# Fitting a minibinder to biotin carboxyl carrier protein

A small protein surface that mixes greasy, polar and charged side chains poses a chemical problem: a binder has to cover the nonpolar atoms without stranding polar groups away from water. Our target, the biotin carboxyl carrier protein of acetyl-CoA carboxylase from Actinomycetota, offers such a surface, and the binder is an 84-residue helical miniprotein. Every structure and outcome here is computed by a prediction model, and no binding has been measured.

Target sequence: MSTMNAQLPGVFYRRPSPEQDPFIEEGGTVEPGQLVALIEVMKTFNEVKADRSGTISKFLLNEGDEVEAGQGIVEVDEA

Starting binder: MSEAEKRRRVIEAMKRIIDRYEDLLEELWDAGAEDQEASREFRRFIKRLIRAVMLELGIELSDEQINEILRELMRYISRRFEER

Folding the sequences together gives this model.
């Protein structure tokens, strides 16, 4: 079990728009490079991609939450 | 740890972040060249990153020292993106 941290401060989003499903759900599996979230930096969206393989156990933030660099955003079970 | 070493460590960590996010930062820098509000937001964004790095490294610096680091990083960023 490990925590992925935000690399940039901004506004956290799990989905591309309010009307769309999240990029991935808790319980989903990820591989390095797979898109899991967005961070809006000023007026520019930055893609958050998994840097490890595993299962998403928990998202630590909600849609629209402010995030700081270094803040935990998702817990990943790498087992 | 001396204040000079603290400054050096923070600047080195910041340069690695700037390198990693070069495309994003260039876009934000360019927006600031045309809009004073965007320029102020960019400086605040860089300053937030400086504080995050300080926290990660367990380093405390005065506001004056943080502003000195910000000025040095802004010069670094300027040279990087204006050299094309």
């Amino acid at each position: 079990m490990s925590t992925m941290n935000a690399q940039l401060p901004g506004v956290f989003y799990r989905r591309p728009s309010p009307e769309q499903d999240p990029f991935i759900e808790e319980g989903g599996t990820v591989e390095p490079g797979q898109l899991v979230a967005l961070i809006e930096v000023m007026k520019t969206f930055n893609e958050v991609k998994a840097d490890r393989s595993g299962t998403i156990s928990k998202f630590l933030l909600n849609e629209g939450d402010e995030v700081e660099a270094g803040q935990g955003i998702v817990e990943v079970d790498e087992a | 740890m001396s204040e000079a070493e603290k400054r050096r460590r923070v600047i080195e960590a910041m340069k690695r972040i700037i390198d990693r996010y070069e495309d994003l930062l260039e876009e934000l820098w360019d927006a600031g060249a045309e809009d004073q509000e965007a320029s102020r937001e960019f400086r605040r964004f860089i300053k937030r990153l400086i504080r995050a790095v300080m926290l990660e490294l367990g380093i405390e610096l005065s506001d004056e020292q943080i502003n000195e680091i910000l000025r040095e990083l802004m010069r670094y960023i300027s040279r990087r993106f204006e050299e094309r």

At the outset, binder Y21 rests on target Q7 and L8. On helix 2, binder L24 lies against target T44 and N46, E27 hydrogen-bonds to T44, and L28 meets target M42. On helix 3, binder E41, F45, L49 and A52 spread across target M42, V41, P9 and A69, while binder R48 forms salt bridges with target E66 and E68.

All mutations are in the binder. Each trial modifies the running best, initially the starting design, and is compared with it.

## Trial 1

Q: What do Y21→F and E82→A do?

A: The design ranks higher and becomes the running best. Loop residue 21 loses its hydroxyl but still rests on target Q7 and L8. Position 82, on helix 4, has no stable target contact either way, so the contacts don't reveal which mutation helps.

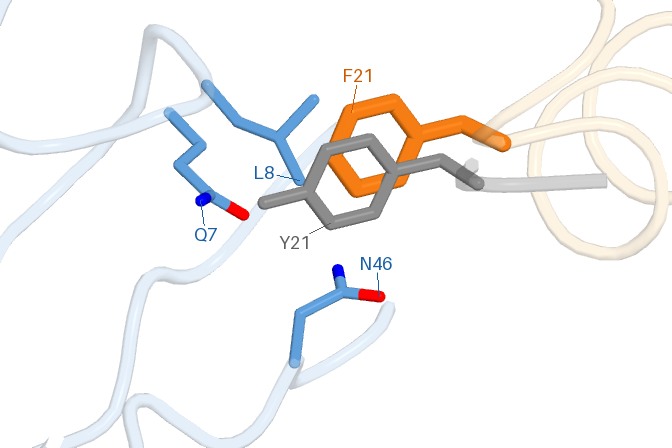
Y21→F beside target Q7, L8 and N46, with the old side chain gray, the new one orange and target residues blue. Here and below, any dashes link polar atoms that lie close in one sampled model; only those that persist from model to model count as bonds in the text.

## Trial 2

Q: What happens with D30→K on helix 2?

A: The modelled interaction gets stronger, and K30 is kept. Neither side chain makes lasting contact with the target. The charge reversal might suit an acidic partner at long range, or favor the binder's own helix.

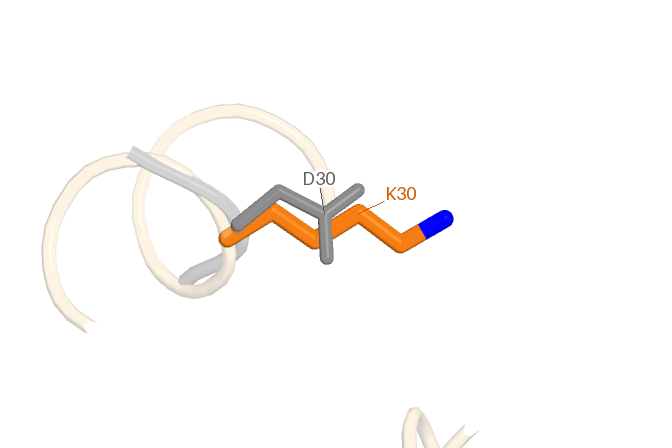
D30→K, with no target residue near enough to draw.

## Trial 3

Q: How do A31→M and F45→I fare?

A: They are predicted to stabilize the complex, and both carry forward. Binder M31 grazes target M42 and T44, where alanine had no steady contact. I45 keeps phenylalanine's contacts with target P9 and V41 and adds M42, while binder L28 gains V41. Wider nonpolar coverage may help, but neither mutation can be credited alone.

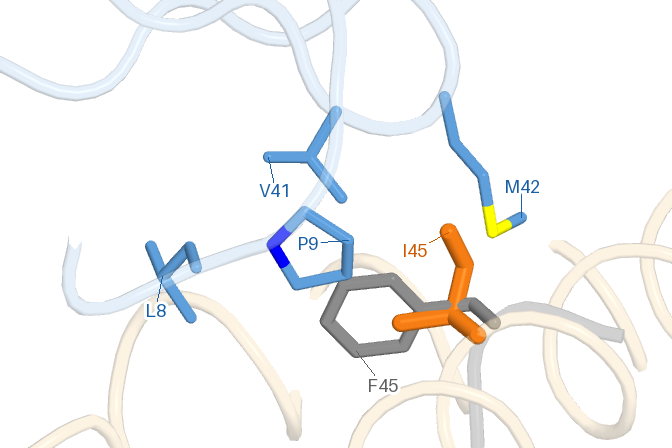
F45→I with target L8, P9, V41 and M42.

## Trial 4

Q: What about L24→M, L28→R and F42→Q?

A: The variant ranks far lower and is dropped. The model cannot place it reliably, so its contacts are unknown. In the running best, L24 covers target T44 and N46, L28 covers V41 and M42, and binder F42 also meets target M42. Putting charged and polar groups on that greasy patch is a plausible cause.

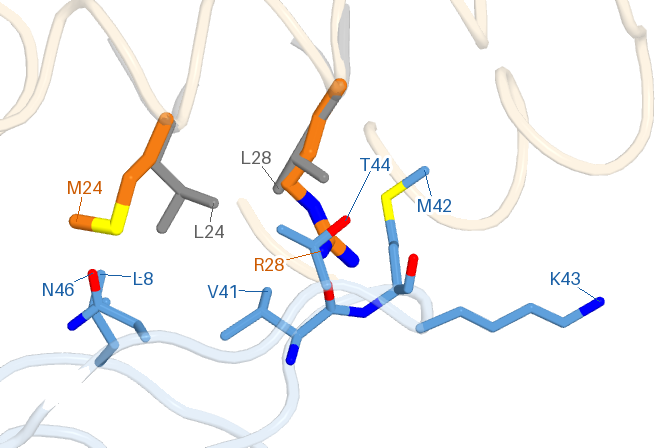
L24→M and L28→R laid onto the earlier pose, near target L8, V41, M42, T44 and N46.

## Trial 5

Q: What does E41→W do on helix 3?

A: The modelled interaction gets much weaker, so E41 stays. Tryptophan lies against target M42 just as glutamate does, and the contacts don't explain the drop. The rigid indole ring may be too bulky here.

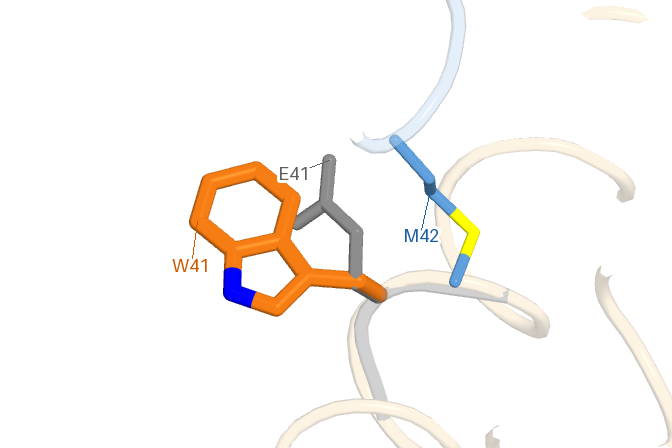
E41→W beside target M42.

## Trial 6

Q: How does the pair E41→M and I45→M compare?

A: It ranks lower and is set aside. Binder M41 still touches target M42. M45 keeps target P9 and V41 but loses M42, and binder L28 loses V41. Flexible methionine may fill this space less snugly than isoleucine, though either mutation could be responsible.

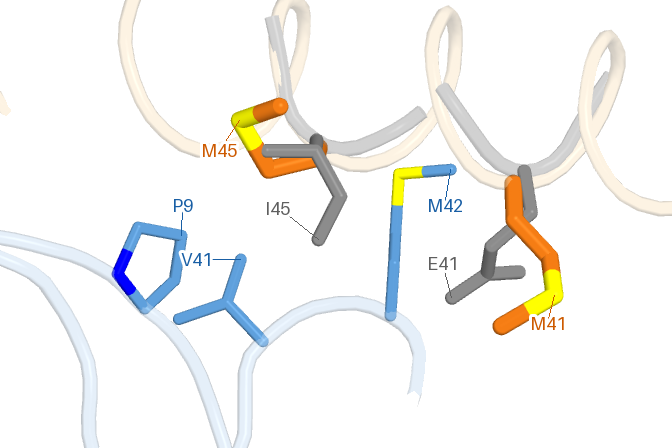
I45→M and E41→M with target P9, V41 and M42.

## Trial 7

Q: What follows from R20→T and L49→M?

A: They are predicted to destabilize the complex greatly, and neither is kept. R20, on helix 1, hydrogen-bonds to target Q7, a contact the shorter threonine loses. M49 sits on target P9 as leucine does. The cost could lie in the missing bond, the altered fit, or both.

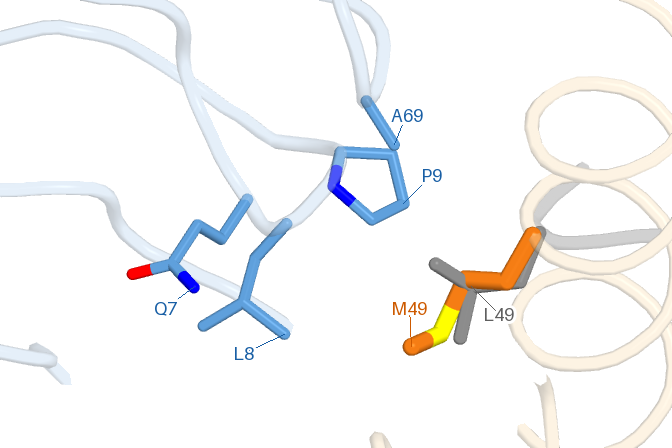
L49→M with target Q7, L8, P9 and A69.

## Trial 8

Q: What is the effect of L28→I, A38→L and E41→P?

A: The design ranks lower, leaving the running best in place. I28 adds target T44 to V41 and M42, L38 turns a glancing contact with M42 into packing, and P41 still meets M42. Binder L49 gains target L8, but binder F42 loses target M42 and I45 loses P9. Proline, lacking a backbone NH, may distort helix 3.

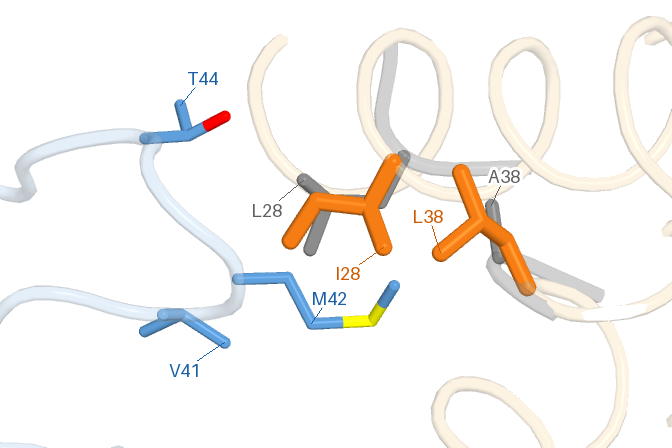
L28→I and A38→L with target V41, M42 and T44.

## Trial 9

Q: What happens when F21→Y restores the starting residue?

A: The ranking is about the same, and F21 stays. Either ring rests on target Q7 and L8, although binder R20 loses its hydrogen bond to Q7 in the variant. The hydroxyl seems to matter little here, hinting that E82→A may have contributed in trial 1.

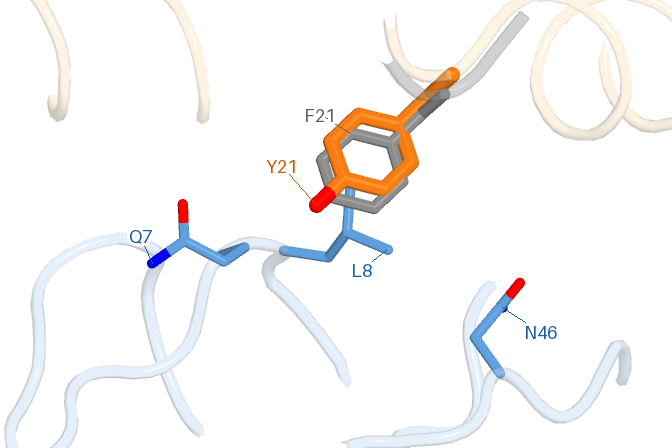
F21→Y beside target Q7, L8 and N46.

## Trial 10

Q: How do E27→T, G32→A and I45→F fare?

A: The modelled interaction gets stronger, and this becomes the running best. F45 retains target P9 and V41, trading M42 for L8. T27 gives up glutamate's by now faint contact with target T44. Position 32 has no steady target contact, but alanine generally supports a helix better than glycine. Both directions of the swap at 45 have now accompanied gains, so the other mutations may be what matters.

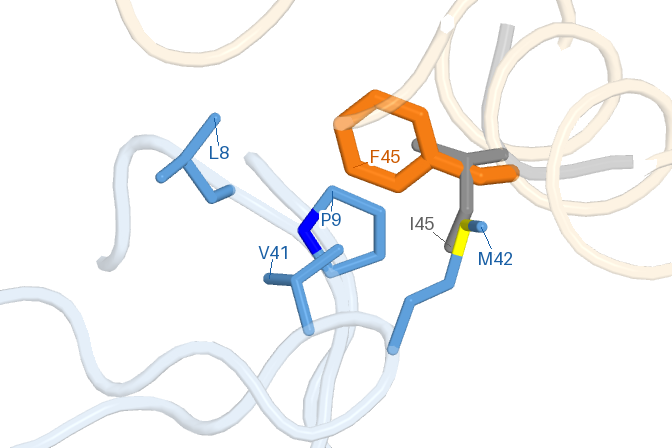
I45→F with target L8, P9, V41 and M42.

## Trial 11

Q: What do R20→Q, A38→K and E41→K change?

A: The ranking holds roughly steady, and none is adopted. Before and after, position 20 only brushes target Q7, position 38 brushes target M42, and position 41 packs against M42. Lysine's methylene chain can presumably stand in for glutamate's despite the opposite charge.

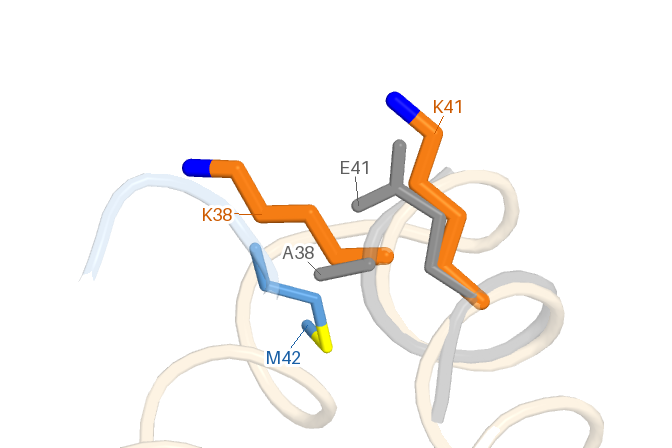
E41→K and A38→K near target M42.

## Trial 12

Q: What comes of F21→Y with L24→H?

A: The variant ranks much lower and is discarded. Y21 keeps target Q7 and L8. Binder L24 now covers target L8, T44 and N46, whereas histidine leaves L8, packs against V41 and N46, and hydrogen-bonds to T44. Binder L28 gains T44 and L49 gains L8. Since F21→Y was neutral earlier, histidine is the likelier cause: its hydrogen bond may not repay burying a polar ring.

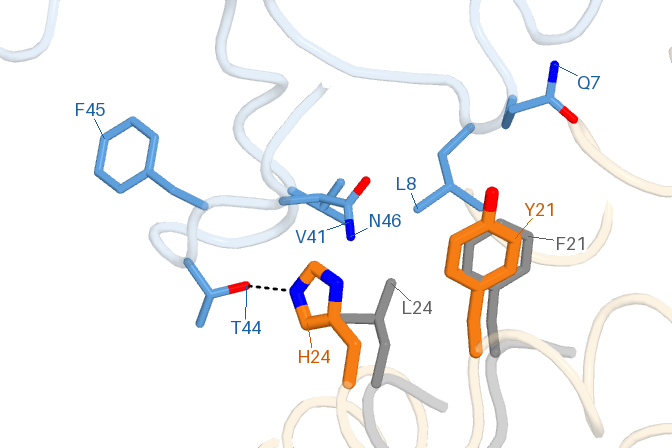
L24→H and F21→Y with target Q7, L8, V41, T44 and N46.

## Trial 13

Q: What about L24→V and L28→K?

A: The pair is predicted to destabilize the complex severely and is not kept. No dependable pose emerges. Valine may fall short of leucine's reach to target L8, T44 and N46, while lysine brings charge to the spot facing target V41 and M42.

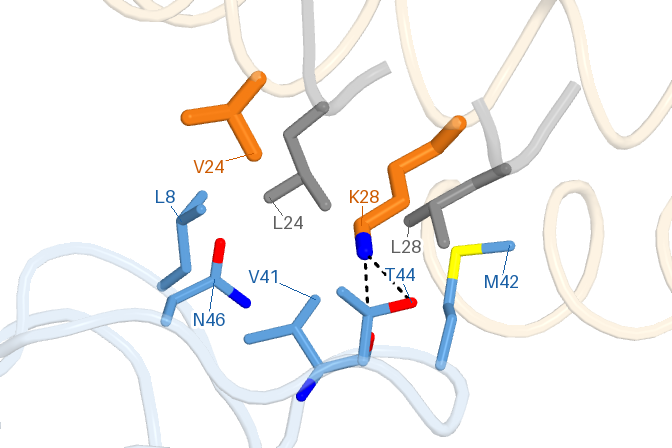
L28→K and L24→V with target L8, V41, M42, T44 and N46.

## Trial 14

Q: How do R20→Q and E41→K behave on their own?

A: The modelled interaction is essentially unchanged, as is the running best. Q20 grazes target Q7 and K41 lies against target M42, like the residues they replace. Binder position 41 again appears not to need a negative charge.

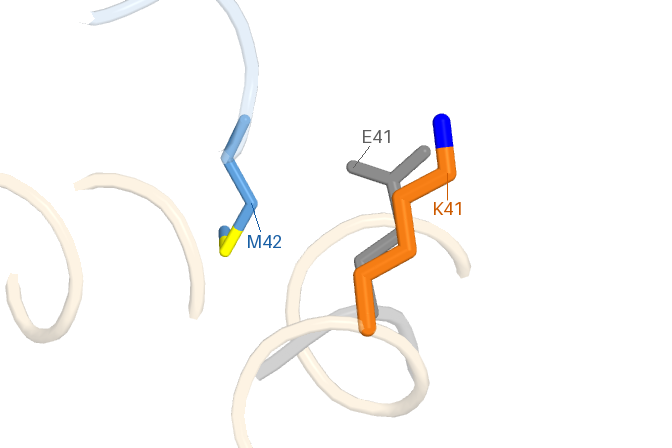
E41→K beside target M42.

## Trial 15

Q: What happens with L24→I, L49→D and A52→V?

A: The design ranks far lower and is abandoned. Its placement is uncertain, so only the former contacts are known: L24 on target L8, T44 and N46, L49 on P9, and A52 on A69. Aspartate would be costly to bury against proline's nonpolar ring, and the two β-branched residues may also fit poorly.

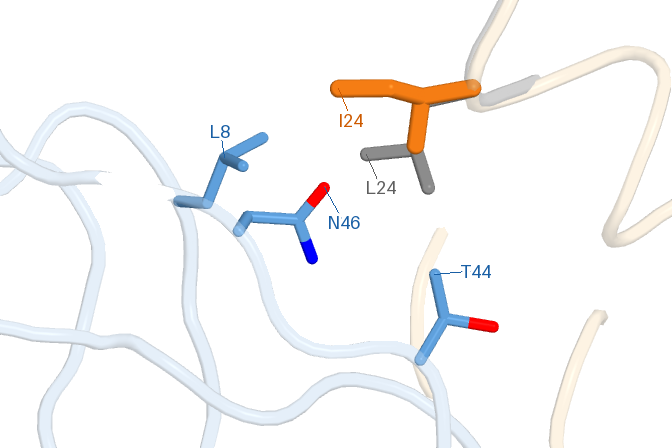
L24→I laid onto the earlier pose, near target L8, T44 and N46.

## Trial 16

Q: What does R20→Q do alongside A38→K?

A: The design ranks about level with the running best, which stands. Position 20 still skims target Q7, and position 38 target M42. Both seem to sit at the rim, where polar ends can stay in water.

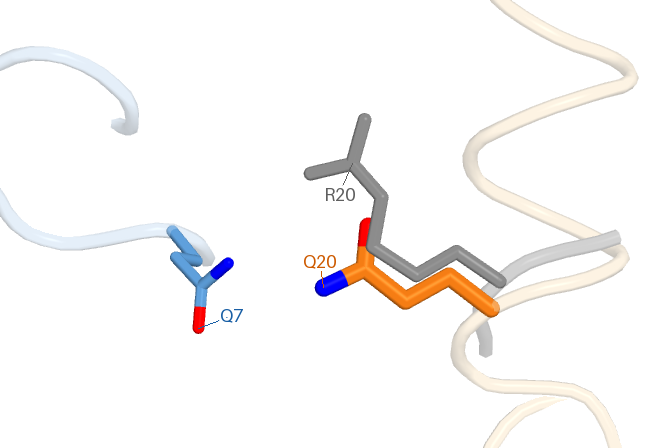
R20→Q beside target Q7.

## Trial 17

Q: How do L24→Q, F42→R and A52→L compare?

A: The modelled interaction gets far weaker, and all are dropped. There is no trustworthy pose to inspect. Polar groups replace the leucine over target L8, T44 and N46 and the phenylalanine on target M42, while a larger residue faces target A69. Any of these could disrupt the fit.

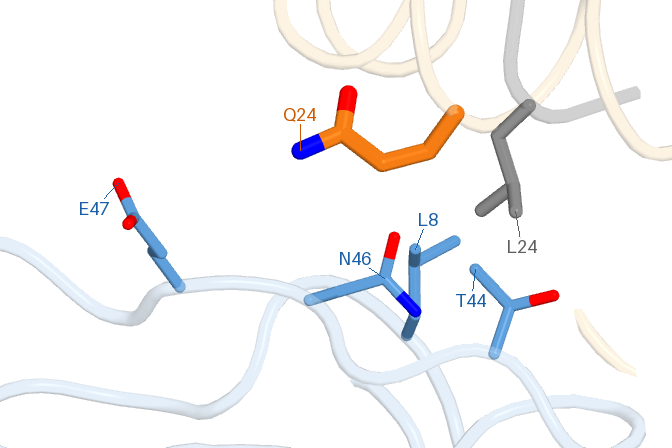
L24→Q with target L8, T44, N46 and E47.

## Trial 18

Q: What results from L24→H and F42→M?

A: The variant ranks lower and is not retained. H24 again trades target L8 for V41, keeps N46 and hydrogen-bonds to T44, while binder L49 picks up L8. The binder's new methionine touches target M42, as phenylalanine does. The drop is smaller than in trial 12, for reasons the contacts leave unclear.

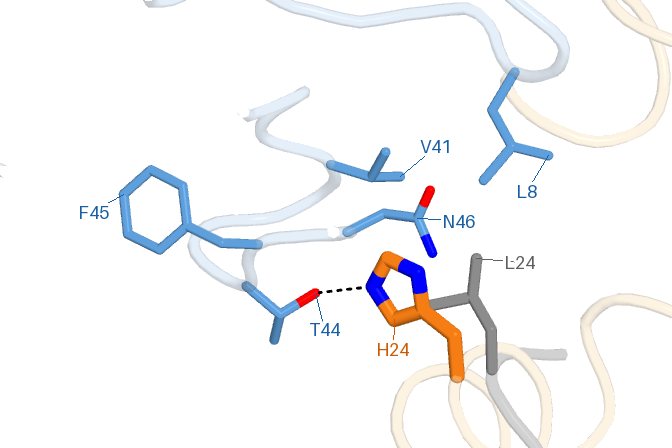
L24→H with target L8, V41, T44 and N46.

## Trial 19

Q: What do E41→N and A52→L do?

A: They are predicted to destabilize the complex sharply, and the running best stays. The model finds no convincing pose. Asparagine offers less hydrocarbon to target M42 than glutamate, and leucine may crowd target A69, where alanine fits closely.

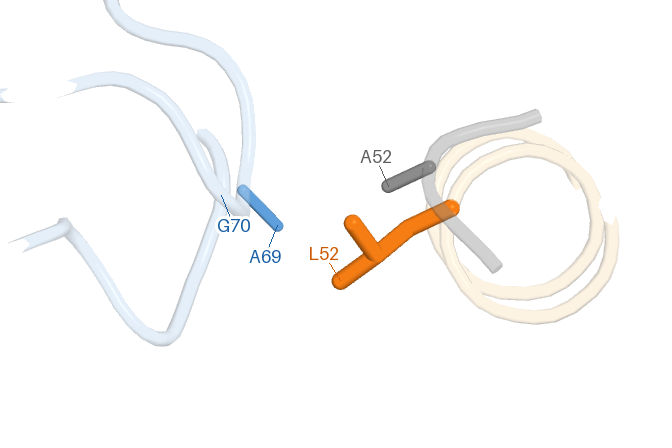
A52→L near target A69 and G70.

## What this target wants from a binder

The best design overall comes from trial 10. It ranks far higher than the start and has a confidently predicted interface. It carries Y21→F, E27→T, D30→K, A31→M, G32→A and E82→A, with position 45 back at phenylalanine.

Final binder: MSEAEKRRRVIEAMKRIIDRFEDLLETLWKMAAEDQEASREFRRFIKRLIRAVMLELGIELSDEQINEILRELMRYISRRFAER

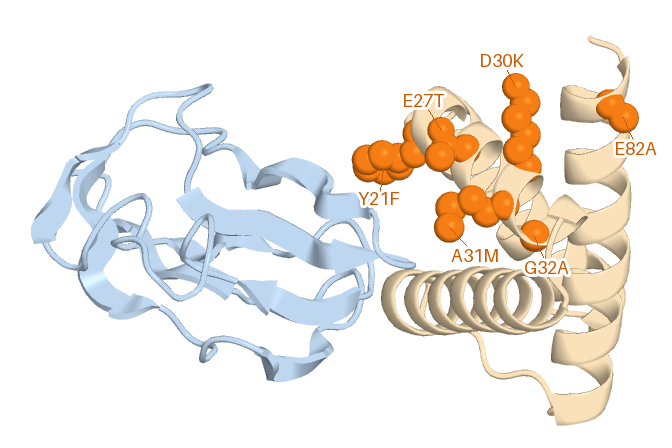
The final complex, with the target pale blue, the binder pale orange and side chains that differ from the start as orange spheres.

The predictions favor a nonpolar core: binder L24 over target L8, T44 and N46, L28 and F42 against target M42, L28 also on V41, and L49 on P9. Binder position 45 suits phenylalanine or isoleucine against target P9 and V41, and position 21 takes phenylalanine or tyrosine over target Q7 and L8. Small A52 faces target A69. Binder R48 packs against target P9, forms salt bridges with E66 and E68 and hydrogen-bonds to the V67 backbone, though no trial tests it.

At the edge, binder position 41 accepts glutamate or lysine, 20 tolerates glutamine and 38 lysine. Away from the contacts, lysine is favored over aspartate at 30.

The predictions argue against tryptophan at binder position 41. They also discourage replacing L24, putting polar or charged groups at 28, 42 or 49, enlarging A52 and placing proline in helix 3, although those warnings rest on mutations made in combination.